# Mutating an antibody Fv against a bacterial ABM domain-containing protein

Target, a bacterial ABM domain-containing protein: MNYATIWEFLVPEDQQAAFEAAYGPDGPWARLFAQAPGFLEVRLLRSREQAGRYFTIDRWQSAAAFENFKSSFAGEYQALDQQLEGLASSEVPVGAFEEWPGQEDVR

Starting heavy (HC) and light (LC) chains, each numbered sequentially: VH: QVQLVQSGAEVKKPGASVKVSCKASGYTFLKDYINWVRQAPGQGLEWMGDILPGLNMIQYDKKFQGRVTMTRDTSISTAYMELSRLRSDDTAVYYCARADLVDGGAISFDVWGQGTTVTVSS VL: DIQMTQSPSFLSASVGDRVTITCRASQGINNLLAWYQQKPEKAPKRLIYAASILSSGVPSRFSGSGSGTEFTLTISSLQPEDFATYYCQQLYGFTYTFGQGTKLEIK

Predicted starting complex, target first:
């Protein structure tokens, strides 16, 4: 089953452009994850109802793929996390999820 | 339409510096890496470094570290590459290119500027 | 740095021929390889990414295969507009290196 982790962020107005660059699908997080087998994509969601509220969805082929990434890239992960510290005023895990099978990615 | 438009050709003497511009349009400049690649006459492609404009995150290939400076002006969606202490073997076409991260997380350079010829001669 | 070696450096072929160009990485790079076509005095054009995925608008006679350290670009039936120089590029490491190029000429 595909595996997803979801995070919620609150971001001050003056940091939103930098946050979107860092956490967007073409940013340094996505670039780091792309080094690992089993990474699928990053999605960044911006709230229409609450300014400065974002969700990220990190998609993996399996929970094992994500765990292998964390063990293999722990140093790079920590370094990037430290470099990006302070962009958000709040960072809260929503959780980890298994994607329901049989759903097609409609284009 | 995604587009990268570079500044015009330059002729420089050894020891001088050159600054090449790359103006982006048709996408969100802040969110995608811009890469710099050069090609000497009759030679292959050589990666020089990249910049993420939204964070001013920059890395240089070790060959150019100490001589290259990559910058950007987010107000006009323009990236810059400056190469100092020019030598005759810096004569090349200099390209900017956007890094694209596609489905499955694969990076590649999907859009290239037209190239800027820099000639270094006495 | 990850070194990329292309073979052959130079190839002469006729319209209609099947052409194969190979690229070897000095270490494993998974499928993080792209192929580019460059015509004289033009910027490179992306043909293939992720070793095997054809870019939008690229003719289906182009295909890519391989993973790890060995990769191939195949043109199934060479057309007059296909004479150019072809480059592979690894995008696995933090420095993105190109192969030295393969110049394809029409007999």
């Amino acid at each position: 089953m595909n595996y997803a982790t979801i995070w919620e962020f609150l971001v001050p107005e003056d940091q939103q452009a930098a946050f979107e660059a860092a956490y967007g699908p073409d940013g340094p997080w996505a670039r780091l994850f792309a080094q690992a087998p089993g990474f699928l994509e990053v999605r960044l969601l911006r709230s229409r109802e609450q300014a400065g509220r974002y969700f990220t969805i990190d998609r993996w082929q399996s929970a094992a793929a994500f765990e292998n990434f964390k063990s293999s890239f722990a140093g790079e992960y920590q370094a990037l996390d430290q470099q990006l510290e302070g962009l958000a005023s709040s960072e809260v895990p929503v959780g980890a999820f298994e994607e329901w099978p049989g759903q097609e990615d409609v284009r | 339409q995604v587009q990268l438009v570079q500044s015009g050709a330059e002729v420089k003497k050894p020891g001088a510096s050159v600054k090449v511009s790359c103006k982006a349009s048709g996408y969100t400049f802040l969110k995608d890496y811009i890469n710099w690649v050069r090609q000497a006459p009759g030679q292959g492609l050589e990666w020089m470094g990249d910049i993420l404009p939204g964070l001013n995150m920059i890395q240089y290939d070790k060959k150019f570290q100490g001589r290259v400076t990559m910058t950007r002006d987010t107000s006009i969606s323009t990236a810059y590459m400056e190469l100092s202490r020019l030598r005759s073997d810096d004569t090349a076409v200099y390209y900017c290119a956007r890094a694209d991260l596609v489905d499955g997380g694969a990076i590649s350079f999907d859009v290239w500027g037209q190239g800027t010829t820099v000639t270094v001669s006495s | 740095d990850i070194q990329m070696t292309q073979s052959p450096s130079f190839l002469s072929a006729s319209v209609g021929d099947r052409v194969t160009i190979t690229c070897r990485a000095s270490q494993g790079i998974n499928n993080l390889l792209a192929w580019y076509q460059q015509k004289p005095e033009k910027a490179p054009k992306r043909l293939i990414y992720a070793a095997s995925i054809l870019s939008s608008g690229v003719p289906s006679r182009f295909s890519g295969s391989g993973s790890g350290t060995e990769f191939t670009l195949t043109i199934s039936s060479l057309q007059p507009e296909d004479f150019a120089t072809y480059y592979c590029q690894q995008l696995y490491g933090f420095t993105y290196t190109f192969g030295q190029g393969t110049k394809l000429e029409i007999k």

All structures and binding outcomes here were predicted by computer, not measured.

## The HC loops and neighboring LC positions

Trial 1 combined HC L55Y, HC G104F and LC L32N. HC Leu55 rested against target Ala18, Ala22, Pro28 and Leu84, HC Gly104 shared a backbone hydrogen bond with target Leu40, and LC Leu32 grazed target Ala34 and Gln35. Computed binding went down. No reliable pose emerged, so crowding by the aromatic rings was only a possible explanation.

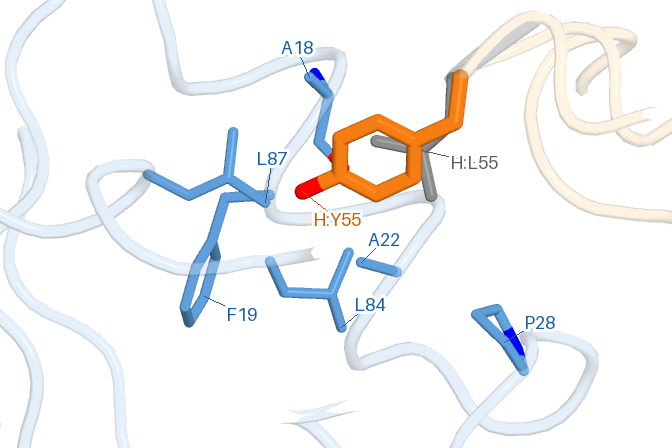
HC L55Y overlaid on the parent's pose near target Ala18, Ala22, Pro28 and Leu84, with the old side chain gray, the new one orange and target residues blue. Throughout, dashed lines are the polar contacts of just the one model drawn; the text goes by what most predictions agree on, which may be fewer bonds.

Trial 2 made HC G105L, where glycine lightly touched target Ala34, Phe39 and Leu40. Predicted affinity decreased. The variant could not be placed with confidence; the loop may have needed glycine's small size or flexibility.

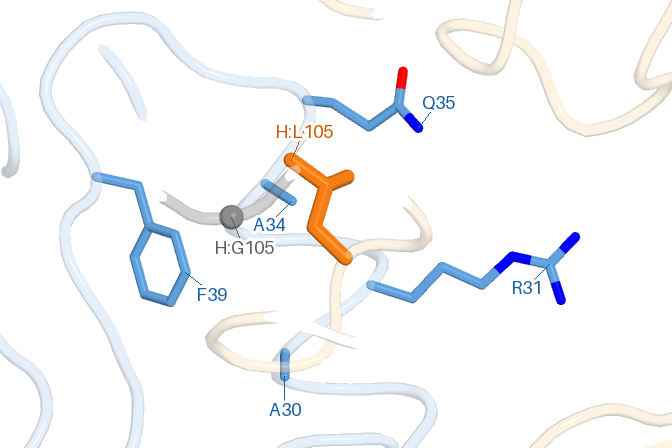
HC G105L overlaid on the parent's pose near target Ala34, Gln35 and Phe39.

Trial 3 introduced HC L30Y, HC D50Y and LC G93H. HC Asp50 formed a salt bridge with target Arg31, while HC Leu30 brushed target Ala17 and Ala21, and LC Gly93 brushed target Gln35. The modelled interface deteriorated, leaving no dependable pose. Losing the salt bridge was a plausible cause, though it was not tested alone.

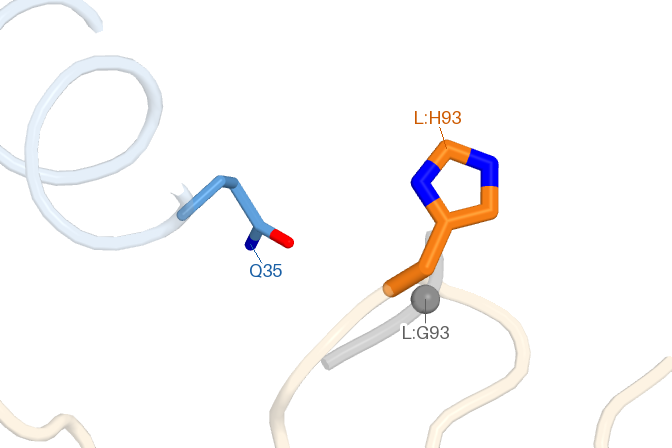
LC G93H overlaid on the parent's pose beside target Gln35.

## Around target Asp26, Arg31 and Glu41

In trial 4, HC D32H replaced an aspartate pressed against target Asp26. Computed binding went up sharply, and this variant became the parent. Histidine still packed on target Asp26, and HC Leu52 gained contact with target Ala21. The likely benefit was relief of repulsion between two negative side chains.

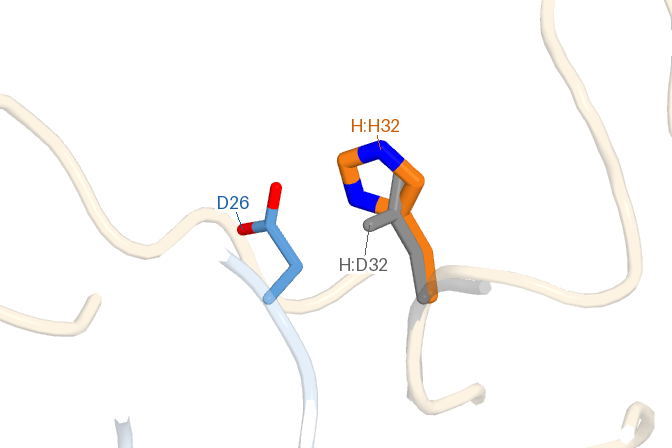
HC D32H beside target Asp26.

Trial 5 brought together HC K31D, L101I and D103Y. HC Lys31 had a salt bridge to target Glu20, HC Leu101 packed on target Asp26 and Ala30, and HC Asp103 lay near the like charge of target Glu41. Predicted affinity increased greatly, and all three mutations were carried forward.

HC Ile101 kept a backbone hydrogen bond to target Asp26 and extended its packing to target Arg31. HC Tyr103 lay against target Leu40, Glu41, Asp105 and Val106, while HC Asp31 made only glancing contacts. HC Ile107 also gained packing on target Ala34, and LC Phe94 on target Leu32. Trading a repelling charge for a broad aromatic surface may have outweighed the lost salt bridge, but the individual contributions were not separated.

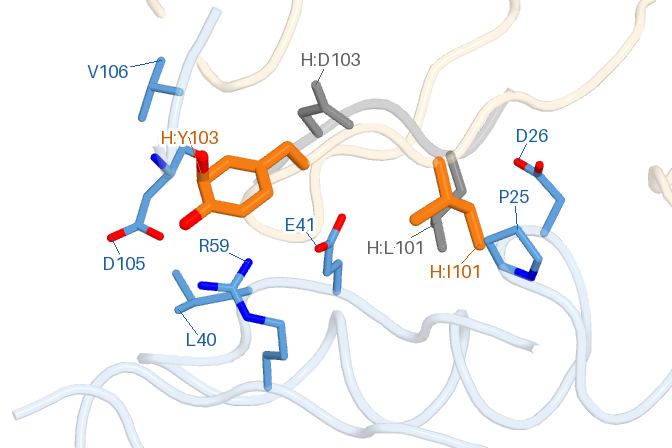
HC L101I and D103Y with target Asp26, Leu40, Glu41, Asp105 and Val106.

Trial 6 tested LC Y96R, at a tyrosine then in light contact with target Arg31. The modelled interface deteriorated badly. There was no trustworthy pose, but repulsion between the two arginines was a reasonable inference.

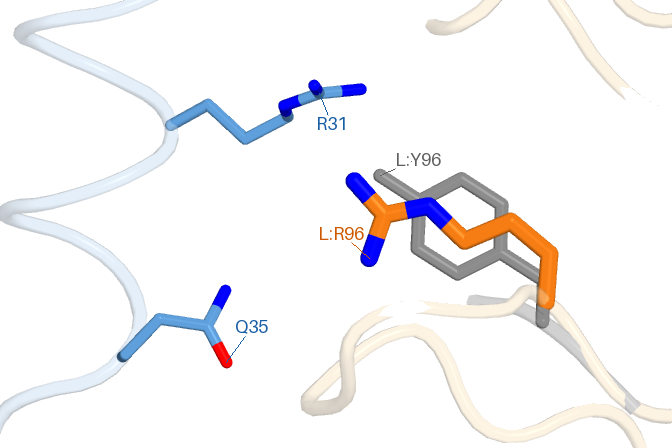
LC Y96R overlaid on the parent's pose near target Arg31 and Gln35.

Trial 7 made HC Y33E, D50Q and A99H. HC Tyr33 packed on target Gly27, Pro28 and Arg31 and hydrogen-bonded to that arginine, which also paired with HC Asp50. HC Ala99 grazed target Asp26. Computed binding went down steeply, and the pose was uncertain. Removing two partners of target Arg31 together may have been responsible.

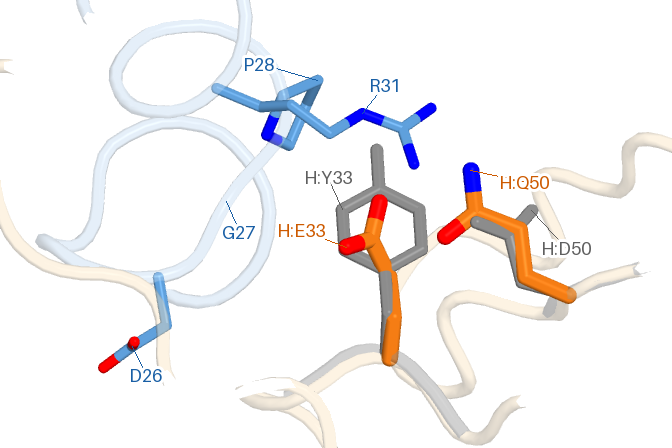
HC Y33E and D50Q overlaid on the parent's pose near target Gly27, Pro28 and Arg31.

Trial 8 combined HC H32R, D100V and V102E. HC His32 packed on target Asp26, HC Asp100 held a negative charge near that same residue, and HC Val102 skimmed target Leu40. Predicted affinity increased, making this the new parent. HC Arg32 formed a salt bridge with target Asp26, while HC Val100 and Glu102 made only faint contacts. HC Leu55 gained target Ala21 and lost target Leu87. A better charge balance around target Asp26 probably helped, whether through the new bridge, the removed acid or both.

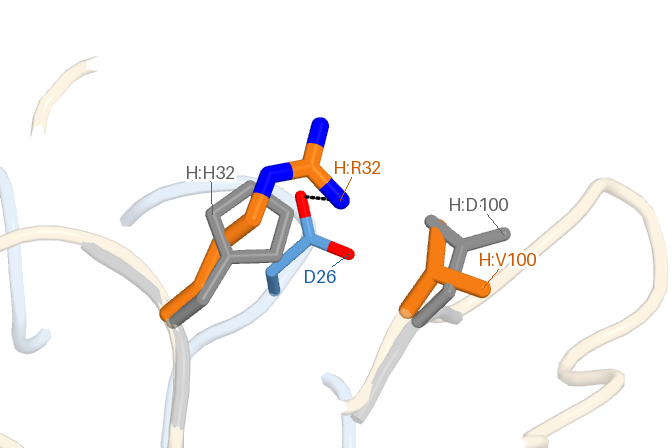
HC H32R and D100V around target Asp26.

## LC contacts and the target's helical patch

Trial 9 made LC Y92H, where tyrosine leaned on target Gln35. Computed binding held about level, and the parent stayed. Histidine scarcely reached the glutamine, suggesting that this packing contributed little.

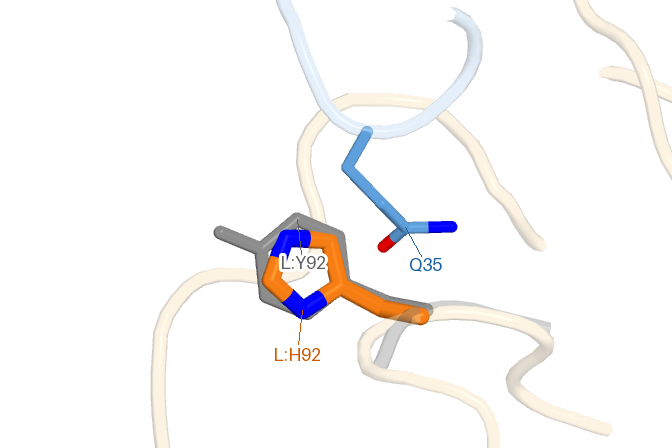
LC Y92H beside target Gln35.

Trial 10 joined HC L55Y with LC L32D and Y96D. HC Leu55 covered target Ala18, Ala21, Ala22, Pro28 and Leu84; LC Leu32 brushed target Ala34 and Gln35, and LC Tyr96 brushed target Arg31. A large decrease in predicted affinity followed. The pose shifted, and none of the new residues held a stable contact. Hydrogen bonds from HC Tyr33 to target Arg31 and LC Asn30 to target Gln35 disappeared, as did HC Ile107's packing. Tyrosine may have been too bulky for the helical patch, as in trial 1, although other mutations accompanied it both times.

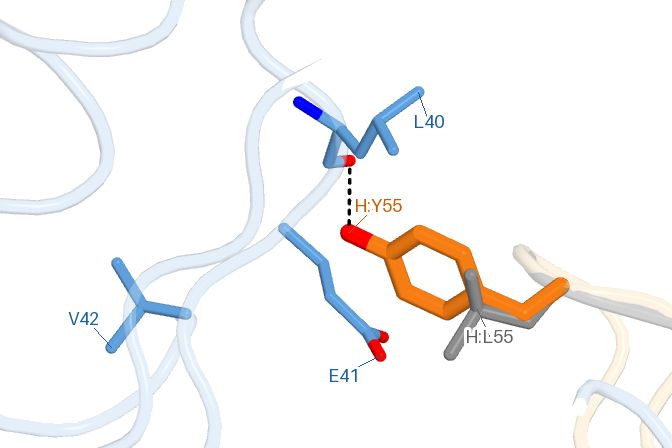
HC L55Y, with the parent overlaid on the variant's pose, near target Leu40, Glu41 and Val42.

## The third HC loop

Trial 11 introduced HC A99L, V100G and G104N. HC Ala99 had no lasting contact, HC Val100 grazed target Asp26, and HC Gly104 bonded to the backbone of target Leu40. The modelled interface was about as good as before, so the parent was kept. HC Leu99 reached target Arg31 and HC Asn104 preserved the backbone bond, while HC Leu55 traded target Ala21 and Pro28 for Leu87. Gains and losses may have cancelled.

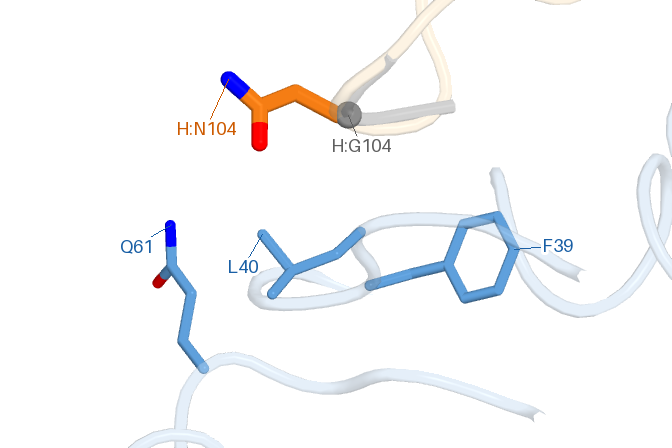
HC G104N with target Phe39, Leu40 and Gln61.

In trial 12, HC I101K replaced the isoleucine nestled against target Asp26, Ala30 and Arg31. Computed binding went far down, with no reliable pose. Although lysine could in principle pair with target Asp26, this site apparently favored nonpolar packing, and target Arg31 may have repelled the charge.

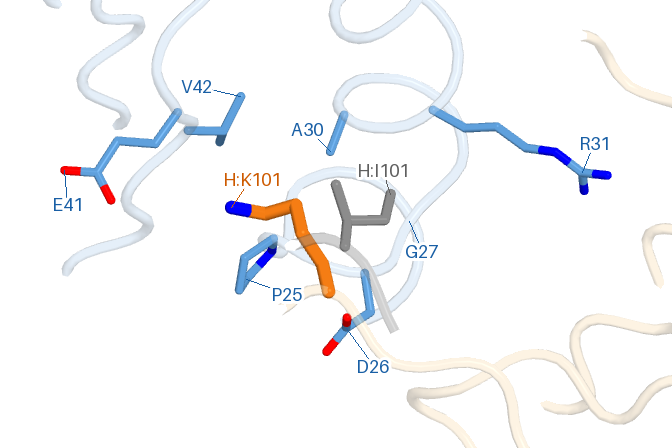
HC I101K among target Asp26, Ala30, Arg31 and Glu41.

## The first HC loop and partners of target Arg31

Trial 13 combined HC R32N with LC L32K and Y96S. HC Arg32 bridged to target Asp26, while LC Leu32 lightly touched target Ala34 and Gln35, and LC Tyr96 grazed target Arg31. Predicted affinity hardly changed, and the mutations were not kept. HC Asn32 hydrogen-bonded to target Asp26 and LC Lys32 to the backbone of target Ala34, while HC Tyr33 and LC Asn30 lost hydrogen bonds. In this combination, neither the salt bridge nor the ring at LC 96 seemed essential.

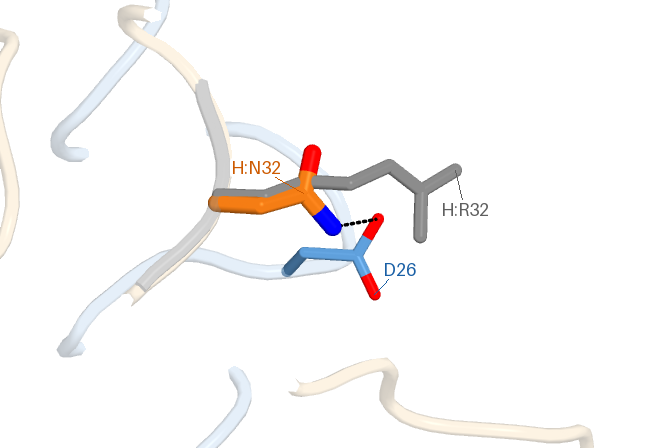
HC R32N beside target Asp26.

Trial 14 tested HC D31W, where aspartate skimmed target Glu20, Ala21, Asp26 and Gly27. Computed binding stayed much the same, leaving the parent in place. Tryptophan packed on target Glu20, but this extra contact apparently added little.

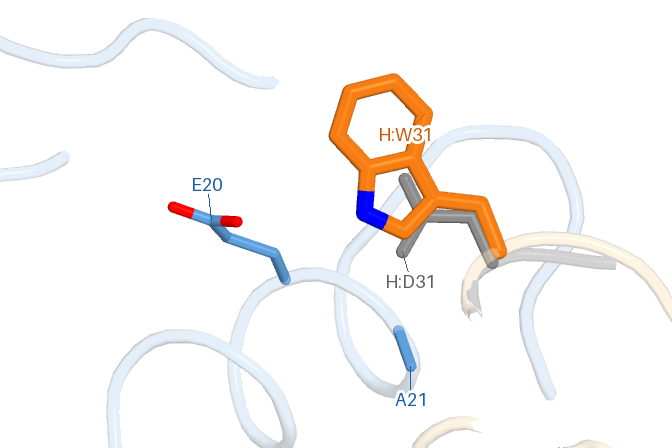
HC D31W near target Glu20 and Ala21.

Trial 15 made HC R32K, D50E and I107V. The first two positions formed salt bridges with target Asp26 and Arg31, respectively, and HC Ile107 packed on target Ala34. The modelled interface roughly matched that of the parent, which was retained. Both bridges survived, though valine made less contact. LC Tyr96 gained a hydrogen bond to target Arg31, while LC Gly93 and Phe94 lost contacts. Conserving the charges probably made these swaps tolerable.

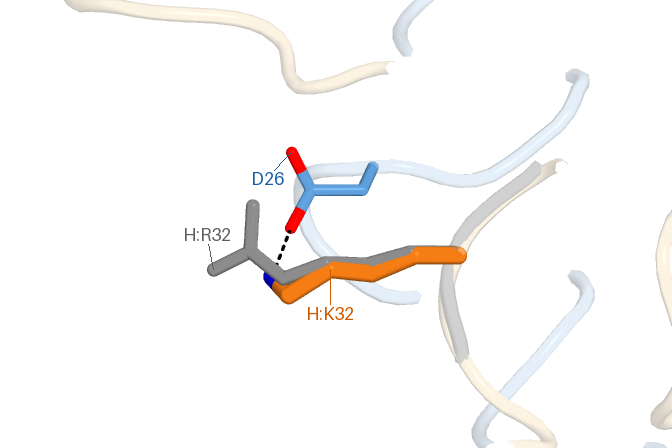
HC R32K beside target Asp26.

## Around target Ala18 and Leu40

Trial 16 made HC L55I, at the leucine spanning target Ala18, Ala21, Ala22, Pro28 and Leu84. Predicted affinity was essentially unchanged, and leucine stayed. Isoleucine packed only on target Ala18 and Ala22, suggesting that an aliphatic residue of this size sufficed without covering the whole patch.

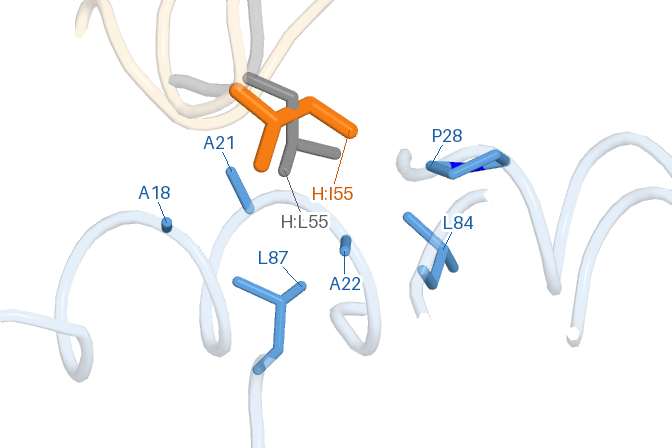
HC L55I with target Ala18, Ala21, Ala22, Pro28 and Leu84.

Trial 17 combined HC V100G, HC G104V and LC I53R. HC Val100 brushed target Asp26, HC Gly104 bonded to target Leu40, and LC Ile53 had no consistent contact. Computed binding went down. HC Val104 kept the backbone bond, HC Gly105 added another to target Leu40, and LC Arg53 grazed target Arg107, but HC Leu55 lost target Pro28. These contacts did not clearly explain the decline; branched valine may have strained the loop.

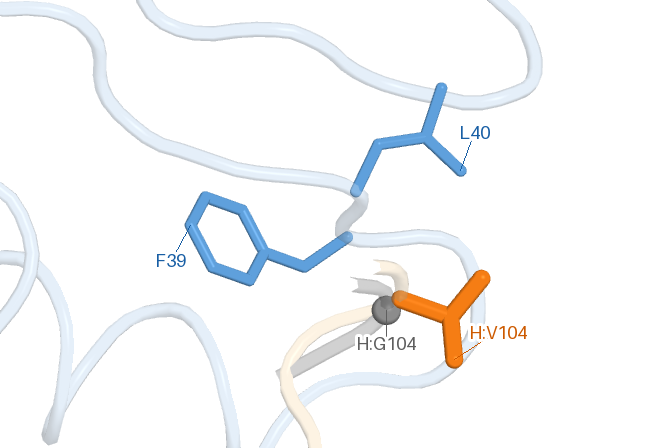
HC G104V beside target Phe39 and Leu40.

Trial 18 introduced HC G54M, HC G104D and LC G93L. HC Gly54 skimmed target Ala18 and Ala21, while HC Gly104 and LC Gly93 made backbone hydrogen bonds to target Leu40 and Gln35, respectively. The modelled interface deteriorated severely. HC Met54 packed on target Ala17, Ala18 and Ala21, but HC Leu52 and Leu55 lost target Ala21, and HC Tyr33 and LC Leu93 lacked the parent's hydrogen bonds. HC Asp104 kept its backbone bond. Methionine may have displaced its neighbors, or the new acid may have been repelled by target Glu41.

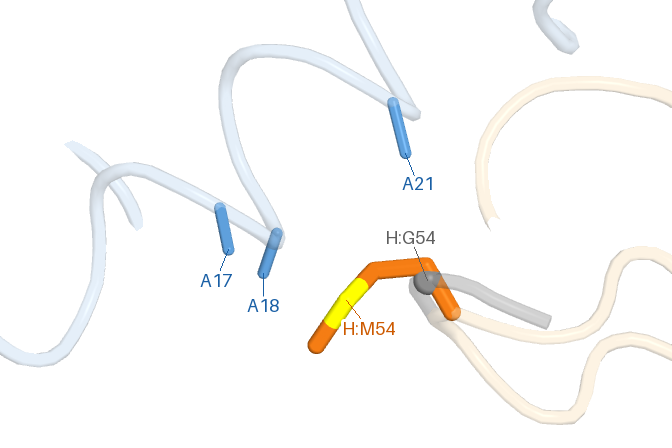
HC G54M near target Ala17, Ala18 and Ala21.

## The whole interface

The best design came from trial 8, with predicted affinity far above that of the start. It carried HC K31D, D32R, D100V, L101I, V102E and D103Y, with the LC unchanged.

Its sequence: VH: QVQLVQSGAEVKKPGASVKVSCKASGYTFLDRYINWVRQAPGQGLEWMGDILPGLNMIQYDKKFQGRVTMTRDTSISTAYMELSRLRSDDTAVYYCARAVIEYGGAISFDVWGQGTTVTVSS VL: DIQMTQSPSFLSASVGDRVTITCRASQGINNLLAWYQQKPEKAPKRLIYAASILSSGVPSRFSGSGSGTEFTLTISSLQPEDFATYYCQQLYGFTYTFGQGTKLEIK

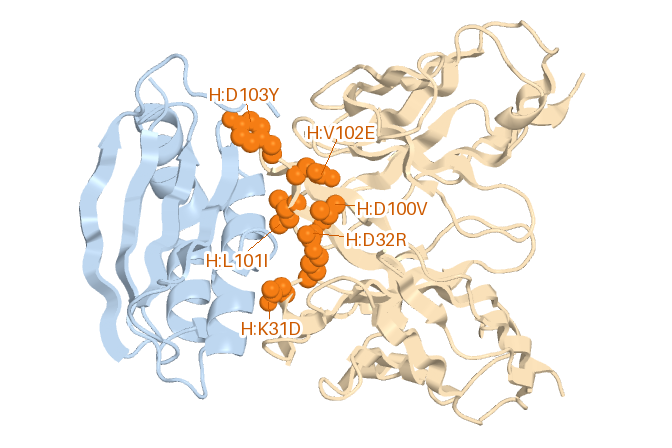
The final complex, with the target pale blue, the binder pale orange and side chains that differ from the start as orange spheres.

The predictions favored a binder that complemented target Asp26 and Arg31. Facing target Asp26, they preferred a positive or neutral polar side chain at HC 32, probably with no acid at HC 100. Around target Arg31, they favored tyrosine at HC 33, an acid at HC 50 and an aliphatic residue at HC 101.

Elsewhere, the favored designs placed leucine or isoleucine at HC 55 on the helical patch, supported by HC Leu52 and Met57, and tyrosine at HC 103 against target Leu40 and Glu41. Glycine suited HC 104 and 105, with asparagine tolerated at 104. LC Asn30, Gly93 and Phe94 completed the best design's interface around target Gln35.

The clearest things to avoid, each predicted from a single mutation, were aspartate at HC 32, lysine at HC 101, leucine at HC 105 and arginine at LC 96. Tyrosine at HC 55, loss of the acid at HC 50, and phenylalanine, valine or aspartate at HC 104 were also disfavored, though they were only tested alongside other mutations.